# Nanobody design against a Flavivirga OmpH family outer membrane protein

Target sequence: MNLQKTILSLLFFIIASSVTFAQQDVDSQINDLIKKDNVMLTENDKSLKLTEEQTLKLKEAYKKLVLFENDLPRSKKKKKEAYREAMTPILSETMAYKRSLLTSKQLAAYNAYDAR

Starting nanobody (VHH): QVQLVESGGGSVQAGGSLRLSCAASGRTFSRLNFAWFRQAPGKERENVAVIFAKIEATYYAESVKGRFTISRDNAKNTVYLQMNSLKPEDTAVYYCAAFPSGIPNVNNPDAYDYWGQGTQVTVSS

The two are predicted to dock like this:
Amino acid sequence: MNLQKTILSLLFFIIASSVTFAQQDVDSQINDLIKKDNVMLTENDKSLKLTEEQTLKLKEAYKKLVLFENDLPRSKKKKKEAYREAMTPILSETMAYKRSLLTSKQLAAYNAYDAR
Amino acid sequence: QVQLVESGGGSVQAGGSLRLSCAASGRTFSRLNFAWFRQAPGKERENVAVIFAKIEATYYAESVKGRFTISRDNAKNTVYLQMNSLKPEDTAVYYCAAFPSGIPNVNNPDAYDYWGQGTQVTVSS
């Protein structure tokens, strides 16, 4: 498993979404992240969708992530390297937490999607 | 370098409660992710609970869910494990552990950079 590729993939999603998310509320941003997770989990098996409990826990973590990103100084948001440095710790925590919530089958599906 | 020292272990009857403390010395406590592990005689060391630094999310092993609560106090550089409704199966040496960053398998002891010496918890029936 390539943990660094996983961090980079989530970071690209956040960076690409930041332009569009600058005009969305926090709940919409959280819901988009959950939707992305379910796309990844269910590509080959619809039964691997996040449960209600998993969804609730991830939304709480994603709220912390989204609020942290929203509170970053504009100077850190403008420069790609500064943004990466500021976001990597909380992204890493969020990914480690998400992986701890997934069943073995869900984790395998997630890793297979990332390997593409 | 970080040093971790556990305290609060002891003997208690089943149904009782104990609160473990993990005092951390050194720099950057607020950036560390912490876990409690335990090891019963003849068994492998297992993760009990994790608390993350920035997202503040917690994870619990199924066997302790609803009975144990992990928390942190950044002002005191201390992590706690509140253990309620204790069972004889909870008898073990409890260890505080920490890692600074990355995406580890939080259940894998090898993912943790810093460890305490352990504190004994004994639950009699």

The site lay on the target's helices, roughly K57 to F68 and P89 to S100. The binder met it mainly through CDR2, with additions from CDR1 and CDR3. Numbering is sequential along each chain, without an antibody scheme.

All structures and binding effects here were computed, and none was measured. Each step modified the current lead, initially the starting nanobody, and was compared with it.

## The face around target E93

Step 1 made N33→V/F52→I. Binder N33 had rested against target E93, and F52 against target E93, A96 and Y97. The variant seemed, in the prediction, to bind far less strongly than the current lead, and was dropped. It could not be placed reliably on the target. Losing a polar neighbour of the glutamate or a broad aromatic surface could each have been responsible.

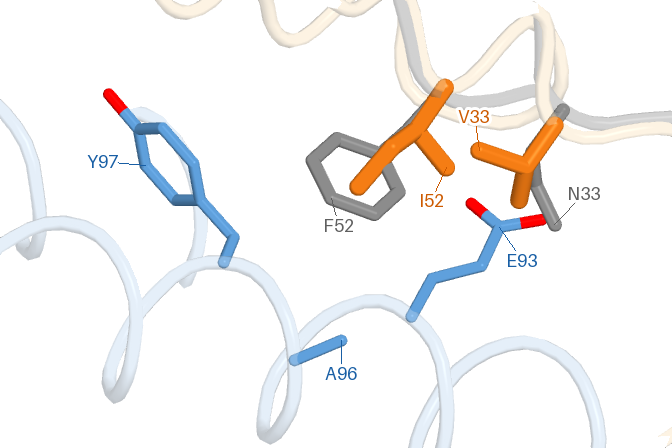
N33→V/F52→I laid onto the earlier pose by target E93, A96 and Y97, with old side chains gray, new ones orange and target residues blue. Each close-up shows one of several predicted models, with close polar atoms joined by dashes; the text goes by what most predictions agree on, which may be fewer bonds.

Step 2 made I55→A/G102→L. Binder I55 had touched target K64, I90, E93 and Y97, with a backbone hydrogen bond to E93, while G102 grazed target S92 and A96. The binder bearing this pair was predicted to engage far less tightly, and the lead stood. No dependable pose emerged. Alanine may have left a gap between the helices, and leucine may have crowded the loop.

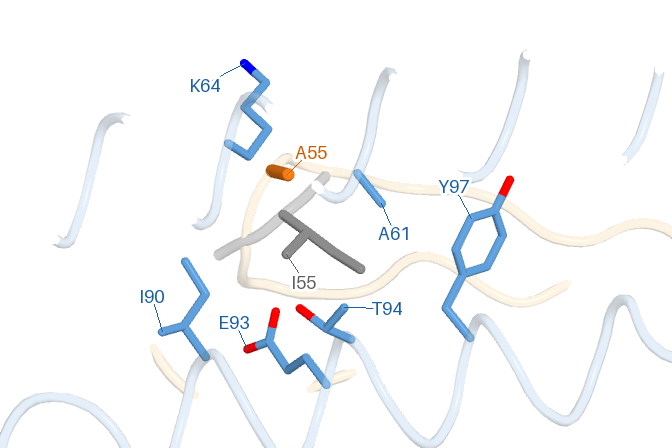
I55→A laid onto the earlier pose among target K64, I90, E93 and Y97.

Step 3 made F52→I/Y59→H/G102→K. Binder F52 had covered target E93, A96 and Y97, Y59 lay against target S100, and G102 skimmed S92 and A96. Introducing these brought a steep decline in predicted binding, so none was kept. The pose was again uncertain, leaving no contacts to tell the three effects apart.

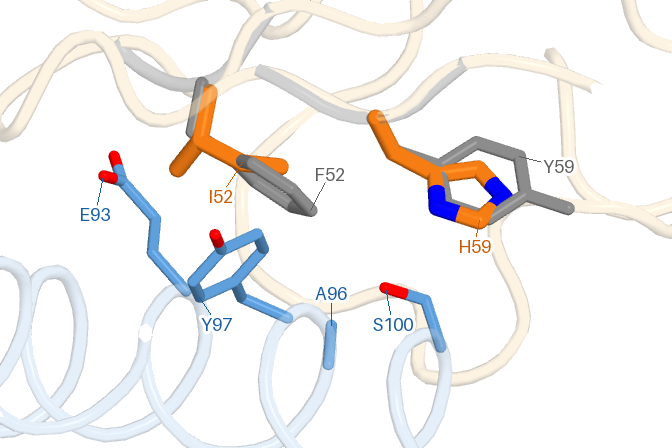
F52→I/Y59→H laid onto the earlier pose by target E93, A96, Y97 and S100.

## The CDR2 and CDR3 contact patches

Step 4 made A57→L/P100→G/I103→V. Binder A57 had touched only target Y97, P100 had no persistent contact, and I103 lay against target L3, S92, M95 and A96. The modelled hold on the target was tighter, and this variant became the current lead.

L57 now reached target E60, A61 and K64 as well as Y97, and binder I55 gained a backbone hydrogen bond to K64. V103 kept the earlier contacts and added target I7, while G100 stayed clear. Leucine plausibly helped by spanning the two helices, though it was not tested alone.

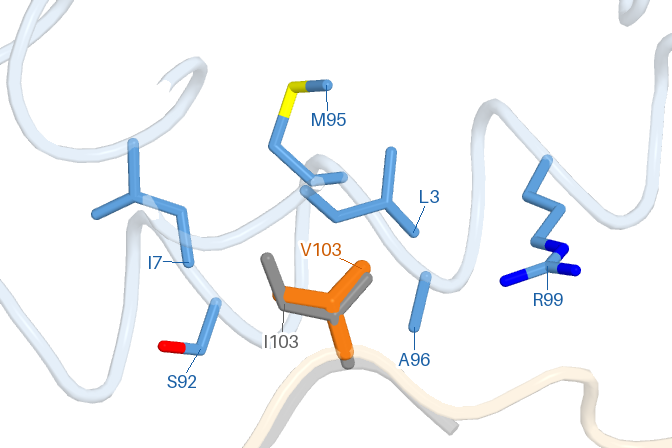
I103→V beside target L3, I7, S92, M95 and A96.

Step 5 made G102→A/N105→Y. Binder G102 had brushed target S92, and N105 target R99. According to the prediction, the variant bound far worse than the current lead, and it was discarded. Y105 hydrogen-bonded to target R99 and N111 and met target L107, while A102 lightly touched L3 and S92. However, binder A53 lost its backbone hydrogen bond to E93, and V103 lost I7 and S92. The new bonds may have come at the cost of the loops' seating.

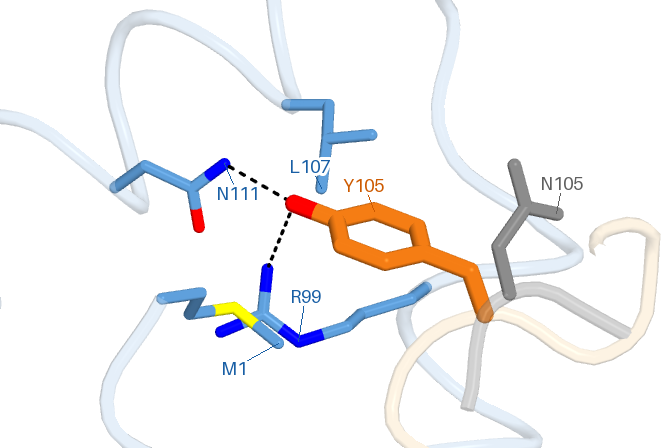
N105→Y with target R99, L107 and N111.

Step 6 made I55→F/T58→I/G102→K. Binder I55 had sat among target K64, I90, E93 and Y97, T58 grazed Y97, and G102 grazed S92. These substitutions made computed binding much worse and were not retained.

F55 kept the backbone bonds to K64 and E93, but traded its packing against E93 and Y97 for target L65 and F68. I58 and K102 made only slight contact. Binder N33 and A53 lost E93, and K54 lost target P89, suggesting that the larger ring may have displaced CDR2.

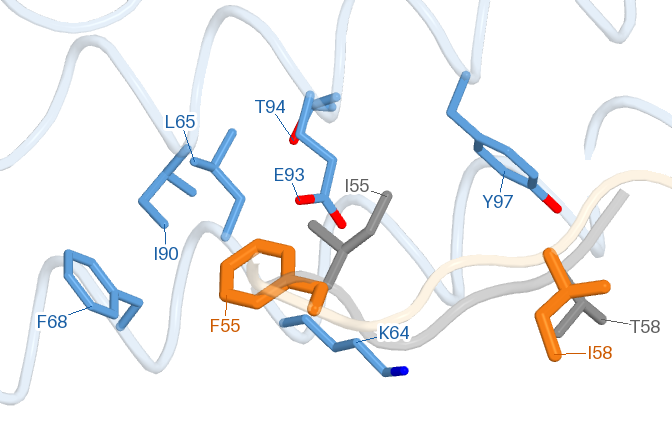
I55→F/T58→I near target K64, L65, F68, I90 and Y97.

Step 7 made F52→P/L57→F/P104→V. Binder F52 had lain over target E93, A96 and Y97, L57 against E60, A61, K64 and Y97, and P104 loosely by A96 and R99. The variant appeared to bind far less strongly in the model, leaving the lead unchanged. It adopted a different pose, with P52 out of steady contact, F57 on target D32, K35 and K36, and V104 just reaching K80 and Y83. Proline, which removes the aromatic ring and constrains the backbone, could have undermined the original fit.

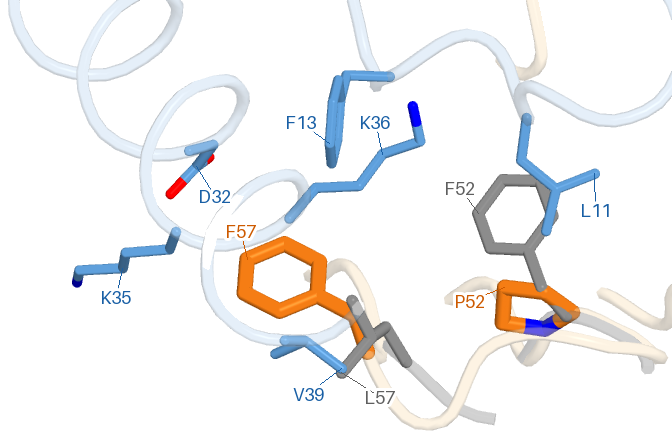
F52→P/L57→F, with the old binder laid onto the new pose near target D32, K35 and K36.

Step 8 made N33→Q/V103→Y. Binder N33 had touched target E93, and V103 had touched target L3, I7, S92, M95 and A96. The binder carrying both was expected to engage less tightly than the current lead and was set aside. Q33 still met E93, and Y103 added target M1 and a backbone hydrogen bond to R99. The contacts did not explain the decline.

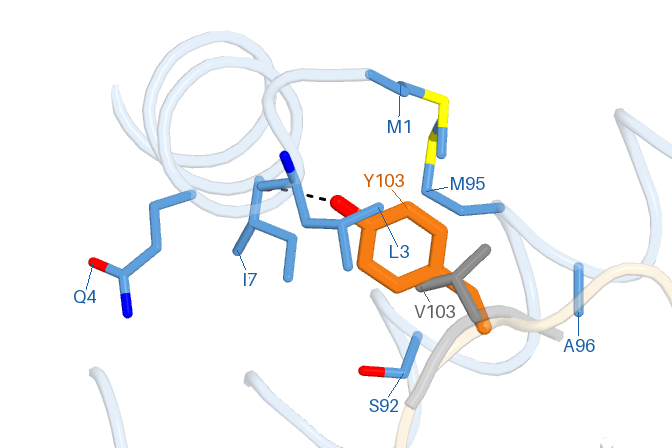
V103→Y among target M1, L3, I7, S92, M95 and A96.

Step 9 made G102→E/V103→T. Binder G102 had skimmed target S92, and V103 had occupied the largely nonpolar patch around target M95. Introducing the pair lowered predicted binding, and the lead stayed. T103 only brushed L3 and A96, while E102 lay against L3 and I7 and binder P104 picked up L3. A charge beside nonpolar side chains, along with thinner packing at 103, was a plausible cause.

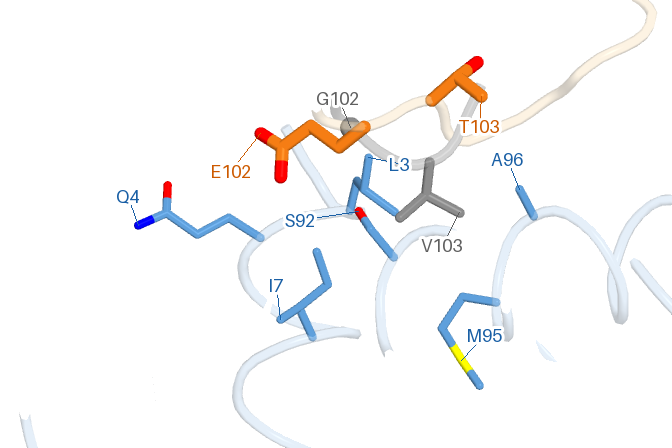
G102→E/V103→T near target L3, I7, S92, M95 and A96.

Step 10 made A53→T/I55→L/L57→F. Binder A53 had formed a backbone hydrogen bond to target E93, I55 had bonded to both K64 and E93, and L57 had spanned E60, A61, K64 and Y97. The computed hold was far looser, so the variant was dropped. T53 and L55 kept their bonds to E93, and L55 reached A61, but both L55 and F57 lost K64. Binder V103 also lost I7. The altered shapes probably fitted less well between the helices.

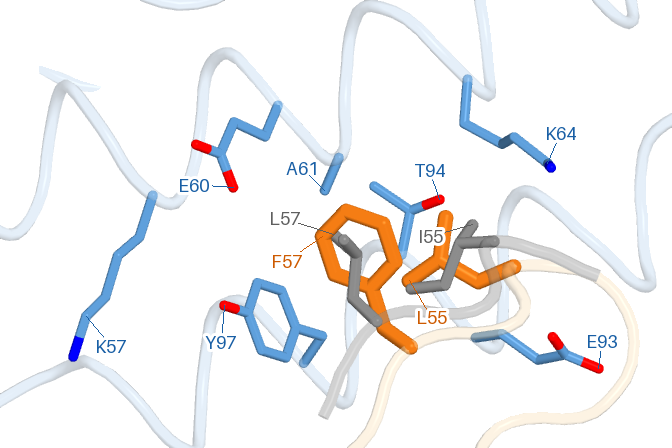
I55→L/L57→F with target E60, A61, K64, E93 and Y97.

## Along the helix from target P89 to S100

Step 11 made K54→L/P104→T. Binder K54 had lain against target P89, I90 and E93, its backbone bonded to E93, while P104 grazed A96 and R99. According to the prediction, the variant bound better, and it became the current lead.

L54 kept lysine's contacts. T104 touched target L3 and formed a backbone hydrogen bond to R99, and binder G102 formed one to S92. The backbone bonds from A53 to E93 and I55 to K64 were lost, as was L57's contact with K64. Leucine likely suited the nonpolar P89 and I90, and replacing proline may have let CDR3 settle against the helix.

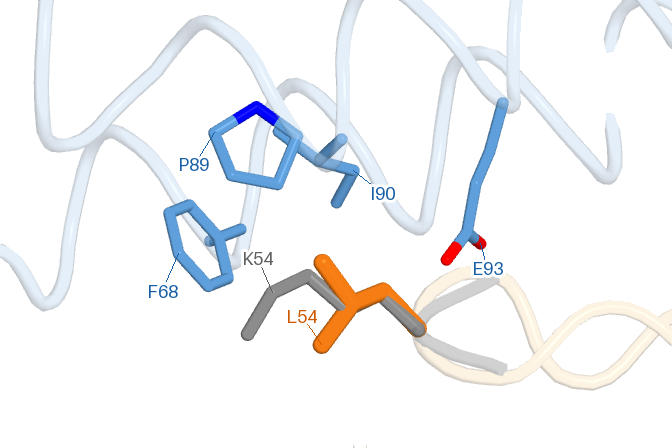
K54→L beside target F68, P89, I90 and E93.

Step 12 made N33→S/T58→A. Binder N33 had rested on target E93, and T58 had lightly met Y97. The substitutions left predicted binding about the same, and the lead was retained. S33 hydrogen-bonded to E93, and A58 still grazed Y97. A small polar residue apparently sufficed at 33, though the new bond brought no evident gain.

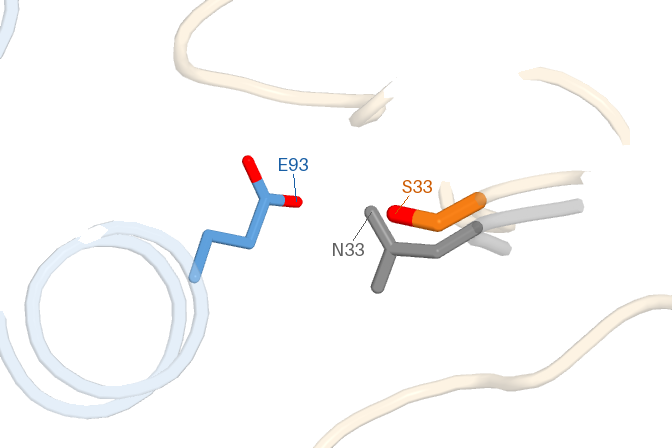
N33→S next to target E93.

Step 13 made V106→I/A111→Q. Binder V106 had brushed target A96 and S100, and binder A111 had no lasting contact. This variant seemed to bind more strongly in the model and took over as the current lead. I106 settled against S100, while Q111 stayed off the target. The extra carbon at 106 may have closed a small gap, although an indirect effect of Q111 remained possible.

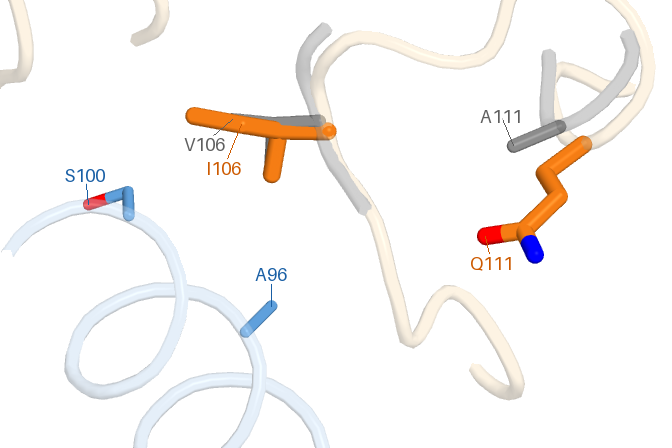
V106→I/A111→Q, with target A96 and S100 drawn.

Step 14 made N33→Y/F52→L/G102→D. Binder N33 had touched target E93, F52 had covered E93, A96 and Y97, and G102 had bonded to S92 through its backbone. The binder bearing these was predicted to engage far less tightly and was discarded. It had no reliable pose. Like every variant that replaced F52 or G102, it fell behind, though neither position was changed alone.

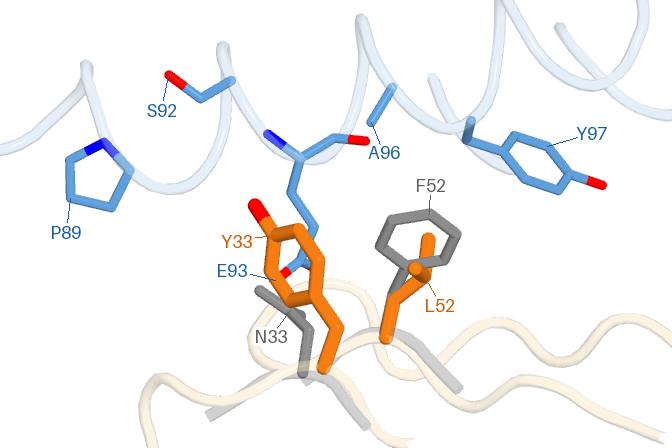
N33→Y/F52→L laid onto the earlier pose by target E93, A96 and Y97.

Step 15 made L54→I/L57→F. Binder L54 had touched target P89, I90 and E93, and L57 had touched E60, A61 and Y97. Introducing them caused a large drop in predicted binding, and the lead stood. I54 kept the same partners, F57 added K64, and binder T104 gained target M1, but I55 lost K64. The ring may have crowded I55. All variants with F57 fared badly, though each had other substitutions.

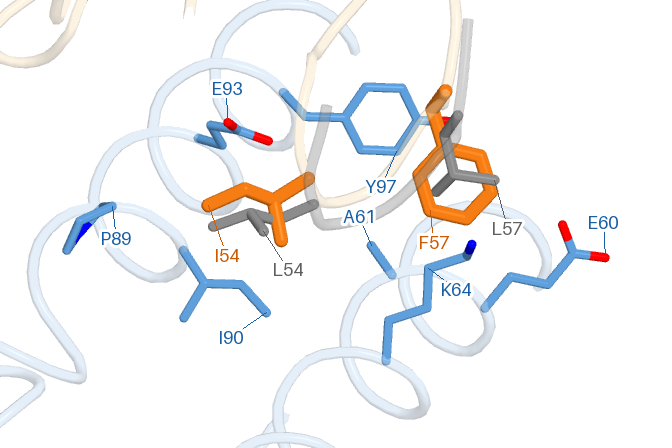
L54→I/L57→F among target E60, A61, K64, P89, I90, E93 and Y97.

## The assembled interface

The best design came from step 13 and carried K54→L/A57→L/P100→G/I103→V/P104→T/V106→I/A111→Q. Its interface was modelled with confidence, and its predicted binding was far better than that of the start.

Final sequence: QVQLVESGGGSVQAGGSLRLSCAASGRTFSRLNFAWFRQAPGKERENVAVIFALIELTYYAESVKGRFTISRDNAKNTVYLQMNSLKPEDTAVYYCAAFGSGVTNINNPDQYDYWGQGTQVTVSS

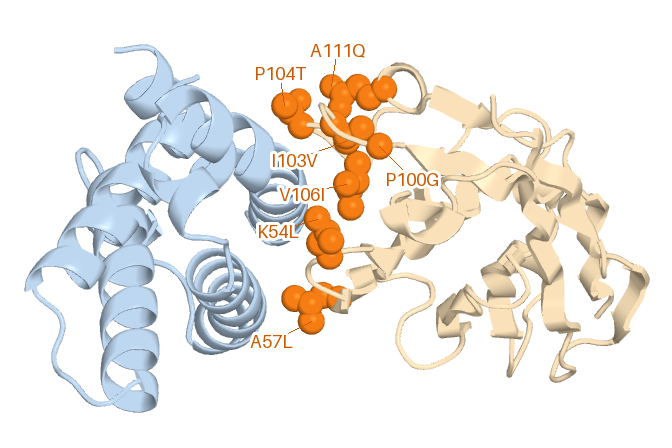
The whole final complex, with the target pale blue, the binder pale orange and side chains that differ from the start as orange spheres.

The predictions favored a nonpolar CDR2 surface: binder F52 over target E93, A96 and Y97, L54 by P89 and I90, I55 between K64 and I90, and L57 across E60, A61 and Y97. Target E93 accepted backbone hydrogen bonds from 54 and 55, with asparagine or serine nearby at binder 33. Binder E56 formed a salt bridge with target K64, and Y59 met S100. Neither E56 nor binder K65, which sat near the like-charged target K57, was varied.

In CDR3, the predictions favored G102 and T104, whose backbones bonded to target S92 and R99, with valine at 103 and isoleucine at 106 against S100. They disfavored variants that replaced F52 or I55, put phenylalanine at 57, added a side chain at 102, or placed tyrosine or threonine at 103. Because substitutions always came in groups, these preferences were inferred from combinations.